User: How does a nanobody grip a surface where charged side chains, which favor water, lie beside greasy ones, which favor burial? The site spans helices and loops of an ArpU family phage transcriptional regulator from Terribacillus.

Target: MLEYISKADRKIVRKSVEDLFERYRMAKFLGKAEEEFKPLIDAIYRLPEVEKKLVVAKYLSNESEYLADYQVYSYHFDPPISQVTYTKIRDRAFLKLALIFNLCPELDLLGEKGNV

Starting nanobody: QVKLEESGGGLVQAGRSLRLSCAASEHLALLGSMGWFRQAPGKERESVAVIETVGGSASYADSVKGRFTISRDNAKKTLYLQMNSLKPEDTAVYYCAARYSKYLRFASWGQGTQVTVSS

Expert: It needs both polar partners and nonpolar cover. Initially, its CDR1 loop meets target Arg23, Glu36, Phe37 and Phe101, CDR2 touches Arg23 and Met26, and CDR3 stretches from Lys15 to Glu106. Numbering is sequential along each chain, without an antibody scheme. Every structure, gain, loss and neutral result here is computed rather than measured.

User: With proline in place of Ala29 and serine in place of Val54, should the binder improve?

Expert: No, expect a decline. Ala29's backbone hydrogen-bonds to target Arg23, which Val54 also touches. No reliable pose emerges, and neither mutation can be singled out.

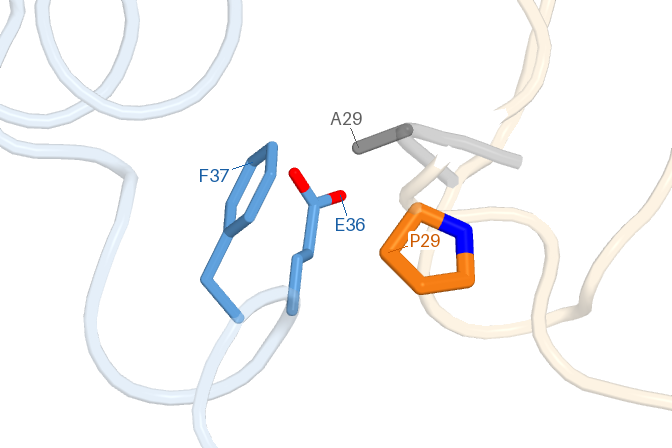
Proline (orange) in place of Ala29 (gray), overlaid on the earlier pose beside target Glu36 and Phe37 (blue). Dashes in these pictures mark polar contacts in a single prediction; the discussion ignores those that don't recur across predictions.

User: Is aspartate in place of Val54, with tyrosine in place of Arg105, harmful or helpful?

Expert: Very harmful, by prediction. Tyrosine cannot reproduce Arg105's salt bridge to target Glu106, a plausible cost, though the new arrangement is uncertain.

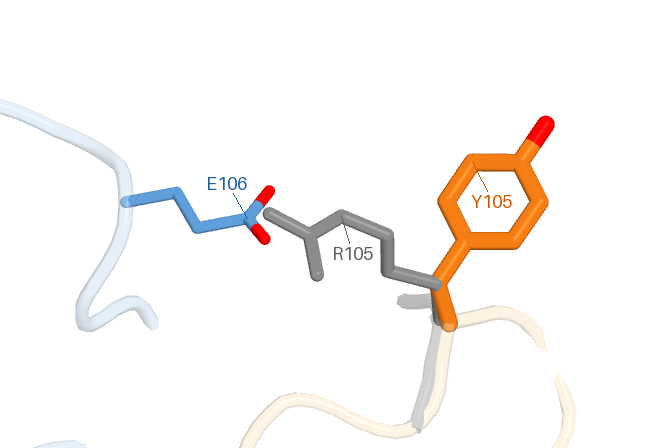
Tyrosine in place of Arg105, overlaid on the earlier pose near target Glu106.

User: Say we put lysine in place of Gly32. Gain, loss or no real change?

Expert: No real predicted change. Lysine rests against target Arg23, which glycine only grazes, but the extra contact brings no benefit. Glycine stays.

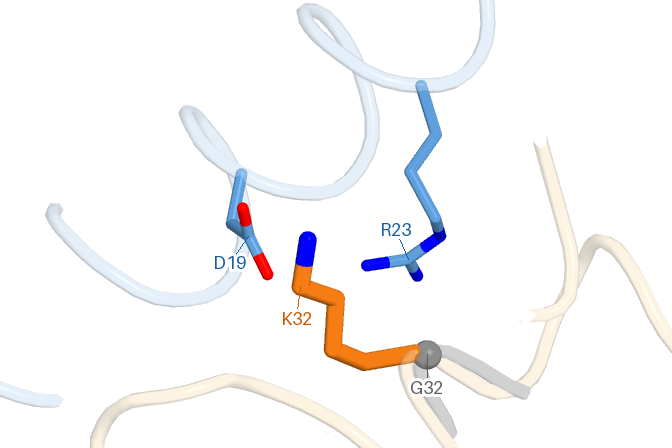
Lysine in place of Gly32, near target Asp19 and Arg23.

User: Should tyrosine in place of Leu31, plus glutamate in place of Gly32, improve things?

Expert: No, expect a decline. Both original residues only brush target Arg23. Glutamate could in principle pair with it, but no dependable pose supports that.

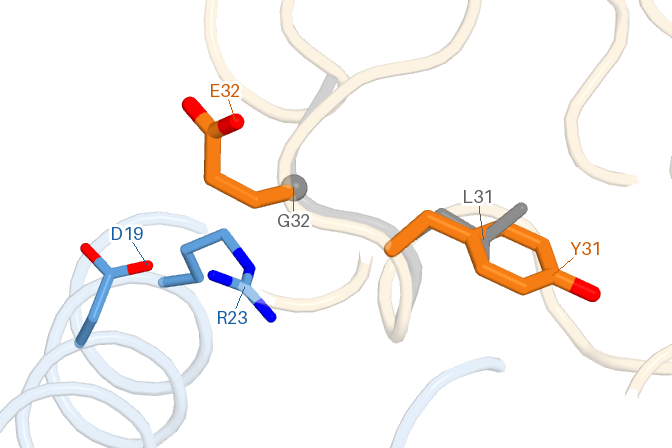
Tyrosine and glutamate in place of Leu31 and Gly32, near target Asp19 and Arg23.

User: Does arginine in place of Val54, with tyrosine in place of Arg105, harm or help?

Expert: Substantial harm is predicted, with no trustworthy pose. Opposite charges at binder position 54 now fare alike, but both variants also surrender the salt bridge to target Glu106, so the causes remain entangled.

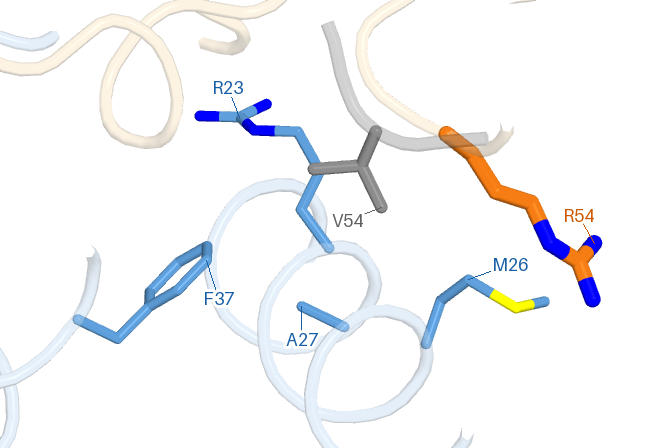
Arginine in place of Val54, overlaid on the earlier pose near target Arg23 and Met26.

User: Histidine in place of Ser101: gain, loss or neither?

Expert: A predicted loss. Serine sits against target Ser16. A ring may crowd this CDR3 position, although its placement is unresolved.

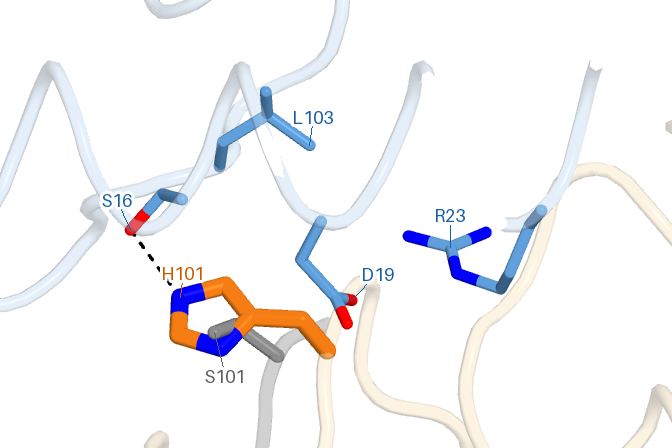
Histidine in place of Ser101, near target Ser16 and Asp19.

User: If we introduce phenylalanine in place of Leu30, should the binder improve?

Expert: Yes, a large improvement is expected. Phenylalanine keeps leucine's backbone hydrogen bond to target Arg23 and its contacts with Phe37 and Phe101, while also reaching Leu20. It probably fills this hydrophobic patch more completely.

Elsewhere, binder Thr53 meets target Arg23, binder Ser101 hydrogen-bonds to target Ser16, and binder Leu104 meets target Cys104, though Val54 leaves target Met26. This becomes the working design.

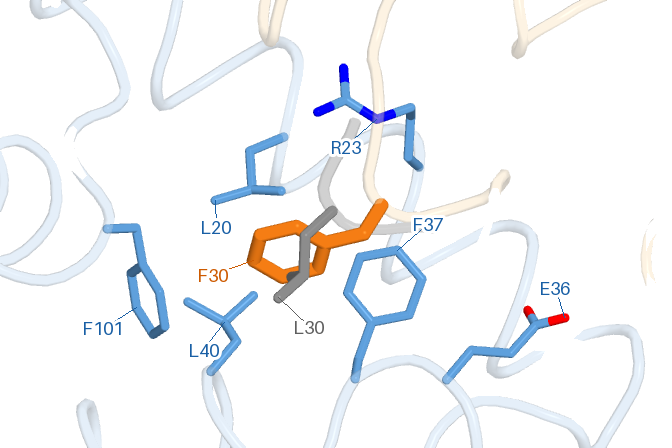
Phenylalanine in place of Leu30, near target Leu20, Phe37 and Phe101.

User: Is lysine in place of Gly32, with glycine in place of Leu104, harmful or helpful?

Expert: Very harmful, as modelled. Lysine touches target Arg23 while binder Thr53 loses it. Glycine gives up leucine's packing against target Cys104 and Glu106, and binder Arg105 loses a backbone hydrogen bond to that glutamate.

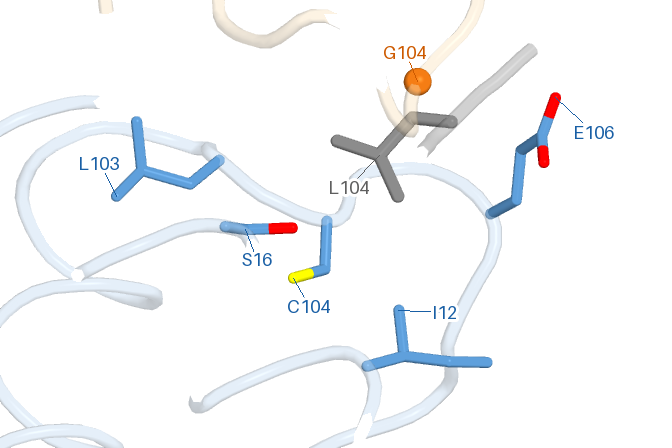
Glycine in place of Leu104, near target Cys104 and Glu106.

User: And glycine in place of Leu104 alone: gain, loss or neither?

Expert: A predicted loss, though milder than the pair's. Glycine merely skims target Leu103 and Glu106. New contacts elsewhere, including binder Phe30 with target Leu40, apparently cannot replace the missing side chain.

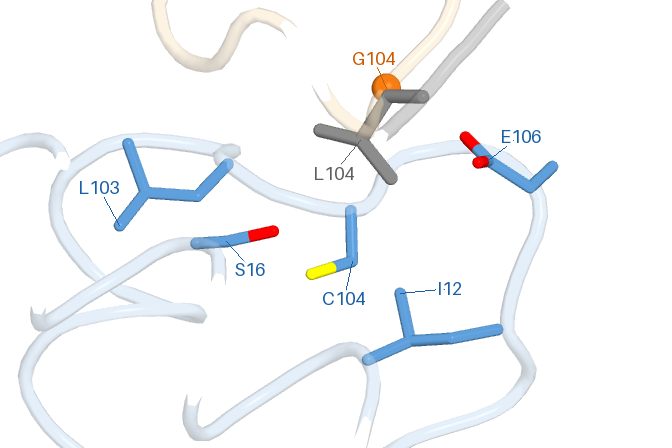
Glycine in place of Leu104, near target Leu103, Cys104 and Glu106.

User: Should we expect improvement from tyrosine in place of Leu31?

Expert: No, expect a steep decline. In the working design, Leu31's backbone hydrogen-bonds to target Arg23. Tyrosine might distort the loop, but no reliable pose shows how.

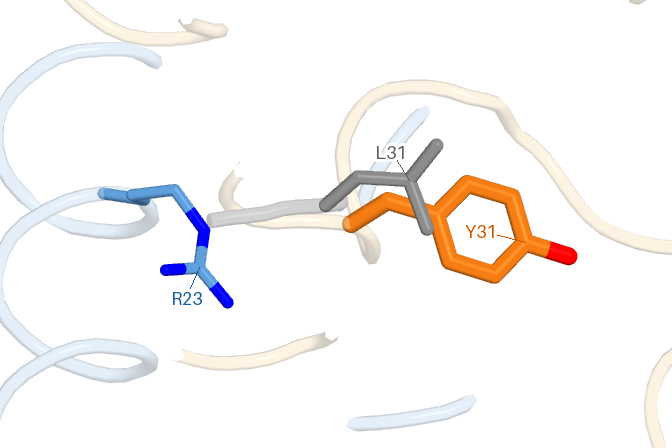
Tyrosine in place of Leu31, near target Arg23.

User: Is lysine in place of Gly32, by itself, harmful or helpful now?

Expert: Very harmful in this prediction. Lysine again leans on target Arg23, but binder Thr53 loses that contact, and binder Leu104 and Arg105 each lose an interaction with target Glu106. A mutation that is neutral in the starting nanobody seems to disrupt the fit that comes with Phe30.

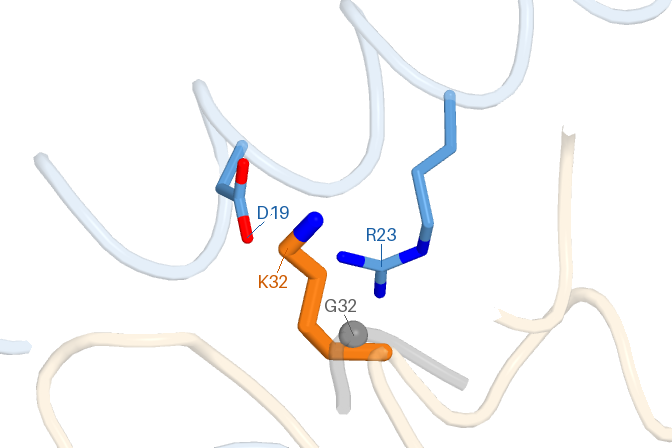
Lysine in place of Gly32, beside target Asp19 and Arg23.

User: Say we engineer tryptophan in place of Ala29. Gain, loss or no real change?

Expert: A computed loss. Tryptophan keeps alanine's contacts, adds packing against the target's Arg23, Met26, Ala27 and Leu30, and hydrogen-bonds to its Glu36. These richer contacts do not explain the decline.

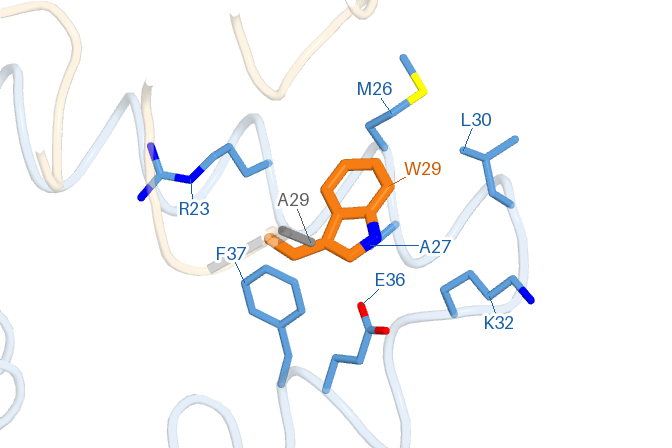
Tryptophan in place of Ala29, near target Met26, Glu36 and Phe37.

User: With phenylalanine in place of His27 and valine in place of Leu104, should the binder improve?

Expert: Yes, improvement is expected. Phenylalanine keeps histidine's target neighbors, Glu35 and Glu36, and valine keeps leucine's, Cys104 and Glu106. Binder Val54 and Ala107 gain target Glu22 and Pro105 respectively, while Ala29 leaves target Glu36. The loops may settle differently, but neither mutation earns individual credit. Both enter the working design.

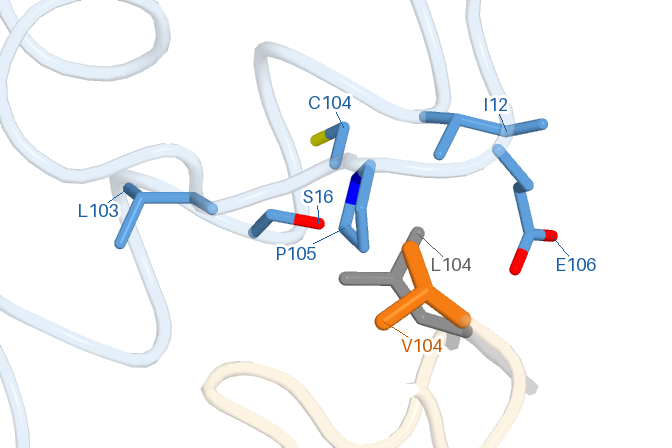
Valine in place of Leu104, near target Cys104, Pro105 and Glu106.

User: Does lysine in place of Gly32, with glycine in place of Val104, harm or help?

Expert: Severe harm is predicted. Glycine loses valine's hold on target Cys104 and Glu106. Lysine presses against target Arg23, binder Leu31 loses its backbone bond there, and binder Phe27 shifts from target Glu35 and Glu36 to Pro39.

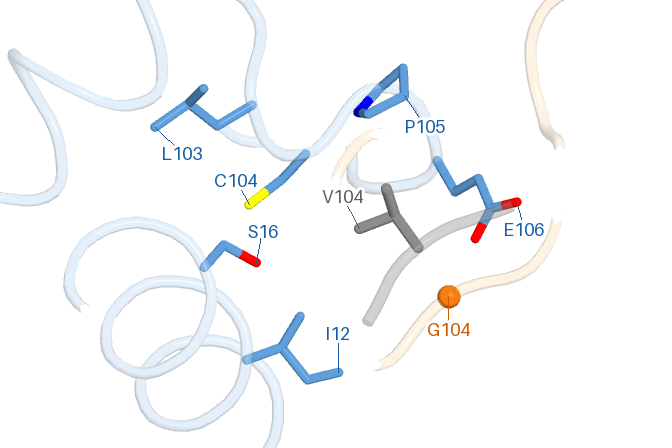
Glycine in place of Val104, near target Cys104 and Glu106.

User: Leucine in place of Phe30, plus glycine in place of Val104: gain, loss or neither?

Expert: A large predicted loss. Leucine retains target Arg23 and Phe37 and picks up Pro39, but misses Leu20 and Phe101. Glycine hardly reaches target Glu106, so packing thins in both loops.

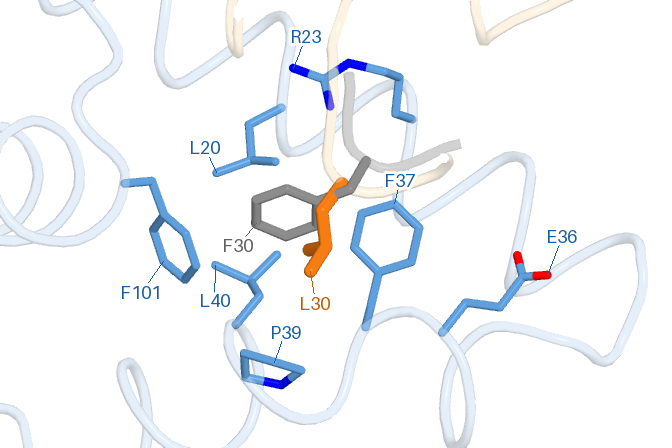
Leucine in place of Phe30, near target Leu20, Phe37 and Pro39.

User: Should tyrosine in place of Phe30, with arginine in place of Leu31, bring improvement?

Expert: No, expect a sharp decline. Both original backbones hydrogen-bond to target Arg23. Burying a hydroxyl or bringing like charges together could be costly, but without a credible pose this is conjecture.

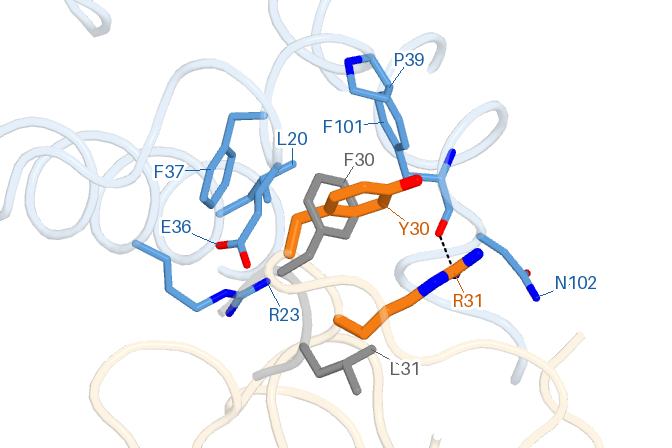
Tyrosine and arginine in place of Phe30 and Leu31, near target Arg23 and Phe101.

User: Is valine in place of Phe27, with histidine in place of Phe30, harmful or helpful?

Expert: Helpful, by prediction. Valine keeps target Glu36 but releases Glu35. Histidine gives up target Leu20 and Phe101, preserves the Arg23 and Phe37 interactions, and adds a hydrogen bond to Glu36's backbone.

Binder Lys102 also forms a salt bridge with target Asp19, though binder Leu31 loses its bond to target Arg23. Polar gains may outweigh lost packing, but this round cannot separate the mutations. Both join the working design.

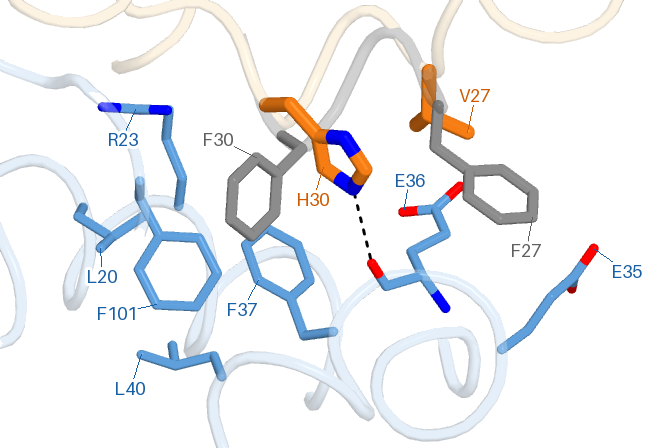
Valine and histidine in place of Phe27 and Phe30, near target Glu36 and Phe37.

User: Say we put tyrosine in place of Gly32. Gain, loss or no real change?

Expert: A large modelled loss. Tyrosine lies against target Arg23, where glycine makes little contact. Binder Thr53 loses that arginine, and His30 slides from target Phe37 toward Pro39 and Phe101, suggesting that the bulk displaces its neighbors.

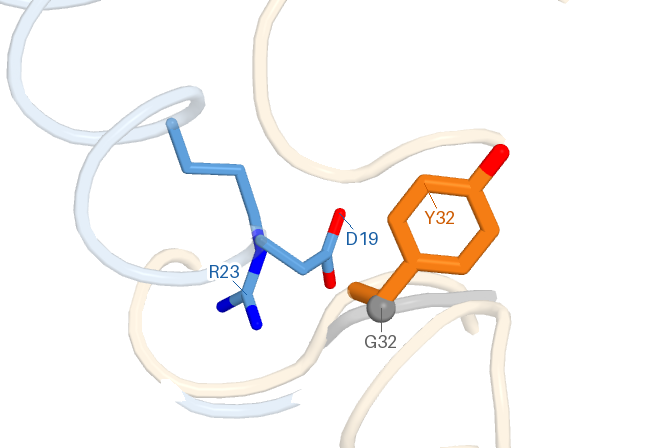
Tyrosine in place of Gly32, near target Asp19 and Arg23.

User: With leucine in place of Lys102 and histidine in place of Tyr103, should the binder improve?

Expert: No, expect a major decline. Leucine cannot form lysine's salt bridge to target Asp19, and histidine may not match tyrosine's packing against target Lys15 and Ser16. The pose is uncertain, and either mutation could be responsible.

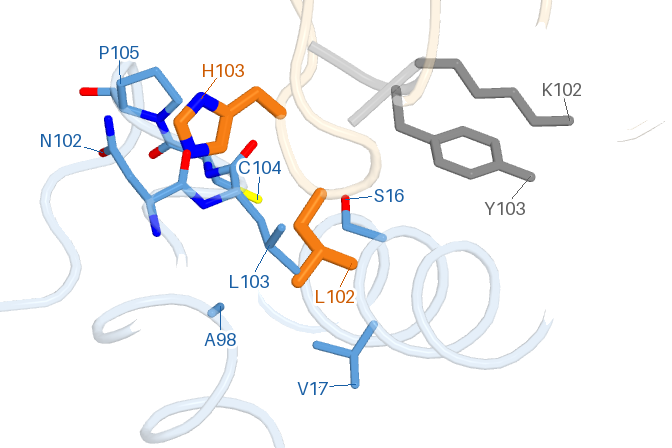
Leucine and histidine in place of Lys102 and Tyr103, overlaid on the earlier pose near target Ser16 and Leu103.

User: Which design is best overall, and what does this target want?

Expert: The working design with Val27, His30 and Val104 is predicted to be far better than the start, with a confidently modelled interface.

Final nanobody: QVKLEESGGGLVQAGRSLRLSCAASEVLAHLGSMGWFRQAPGKERESVAVIETVGGSASYADSVKGRFTISRDNAKKTLYLQMNSLKPEDTAVYYCAARYSKYVRFASWGQGTQVTVSS

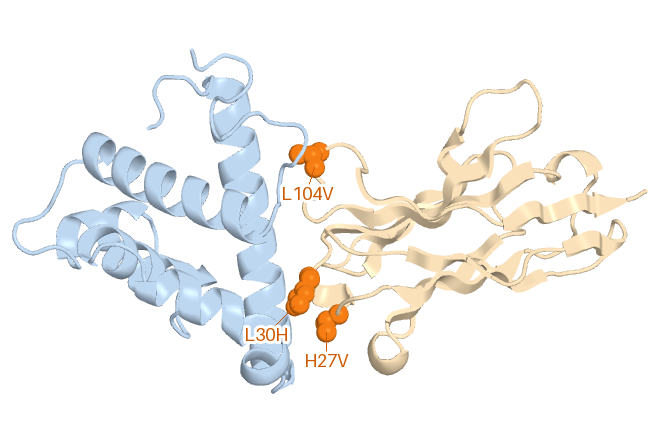
The final complex, with the target pale blue, the binder pale orange and changed side chains as orange spheres.

The predictions favor surrounding target Arg23 with backbone hydrogen bonds from binder residues 29, 30 and 100, supported by packing from Thr53 and Val54. Binder position 30 suits a ring against target Phe37: phenylalanine for hydrophobic reach or, alongside Val27, histidine for an added hydrogen bond.

In CDR3, they favor small, polar Ser101 and aromatic Tyr103 beside target Ser16, valine or leucine at 104 against target Cys104, and positive Lys102 and Arg105 facing target Asp19 and Glu106. Support for positions 54, 102, 103 and 105 comes only from contacts and paired mutations.

They disfavor glycine at binder position 104 and added bulk at Ala29, Leu31, Ser101 and, once position 30 carries a ring, Gly32, even when the larger side chain touches more of the target.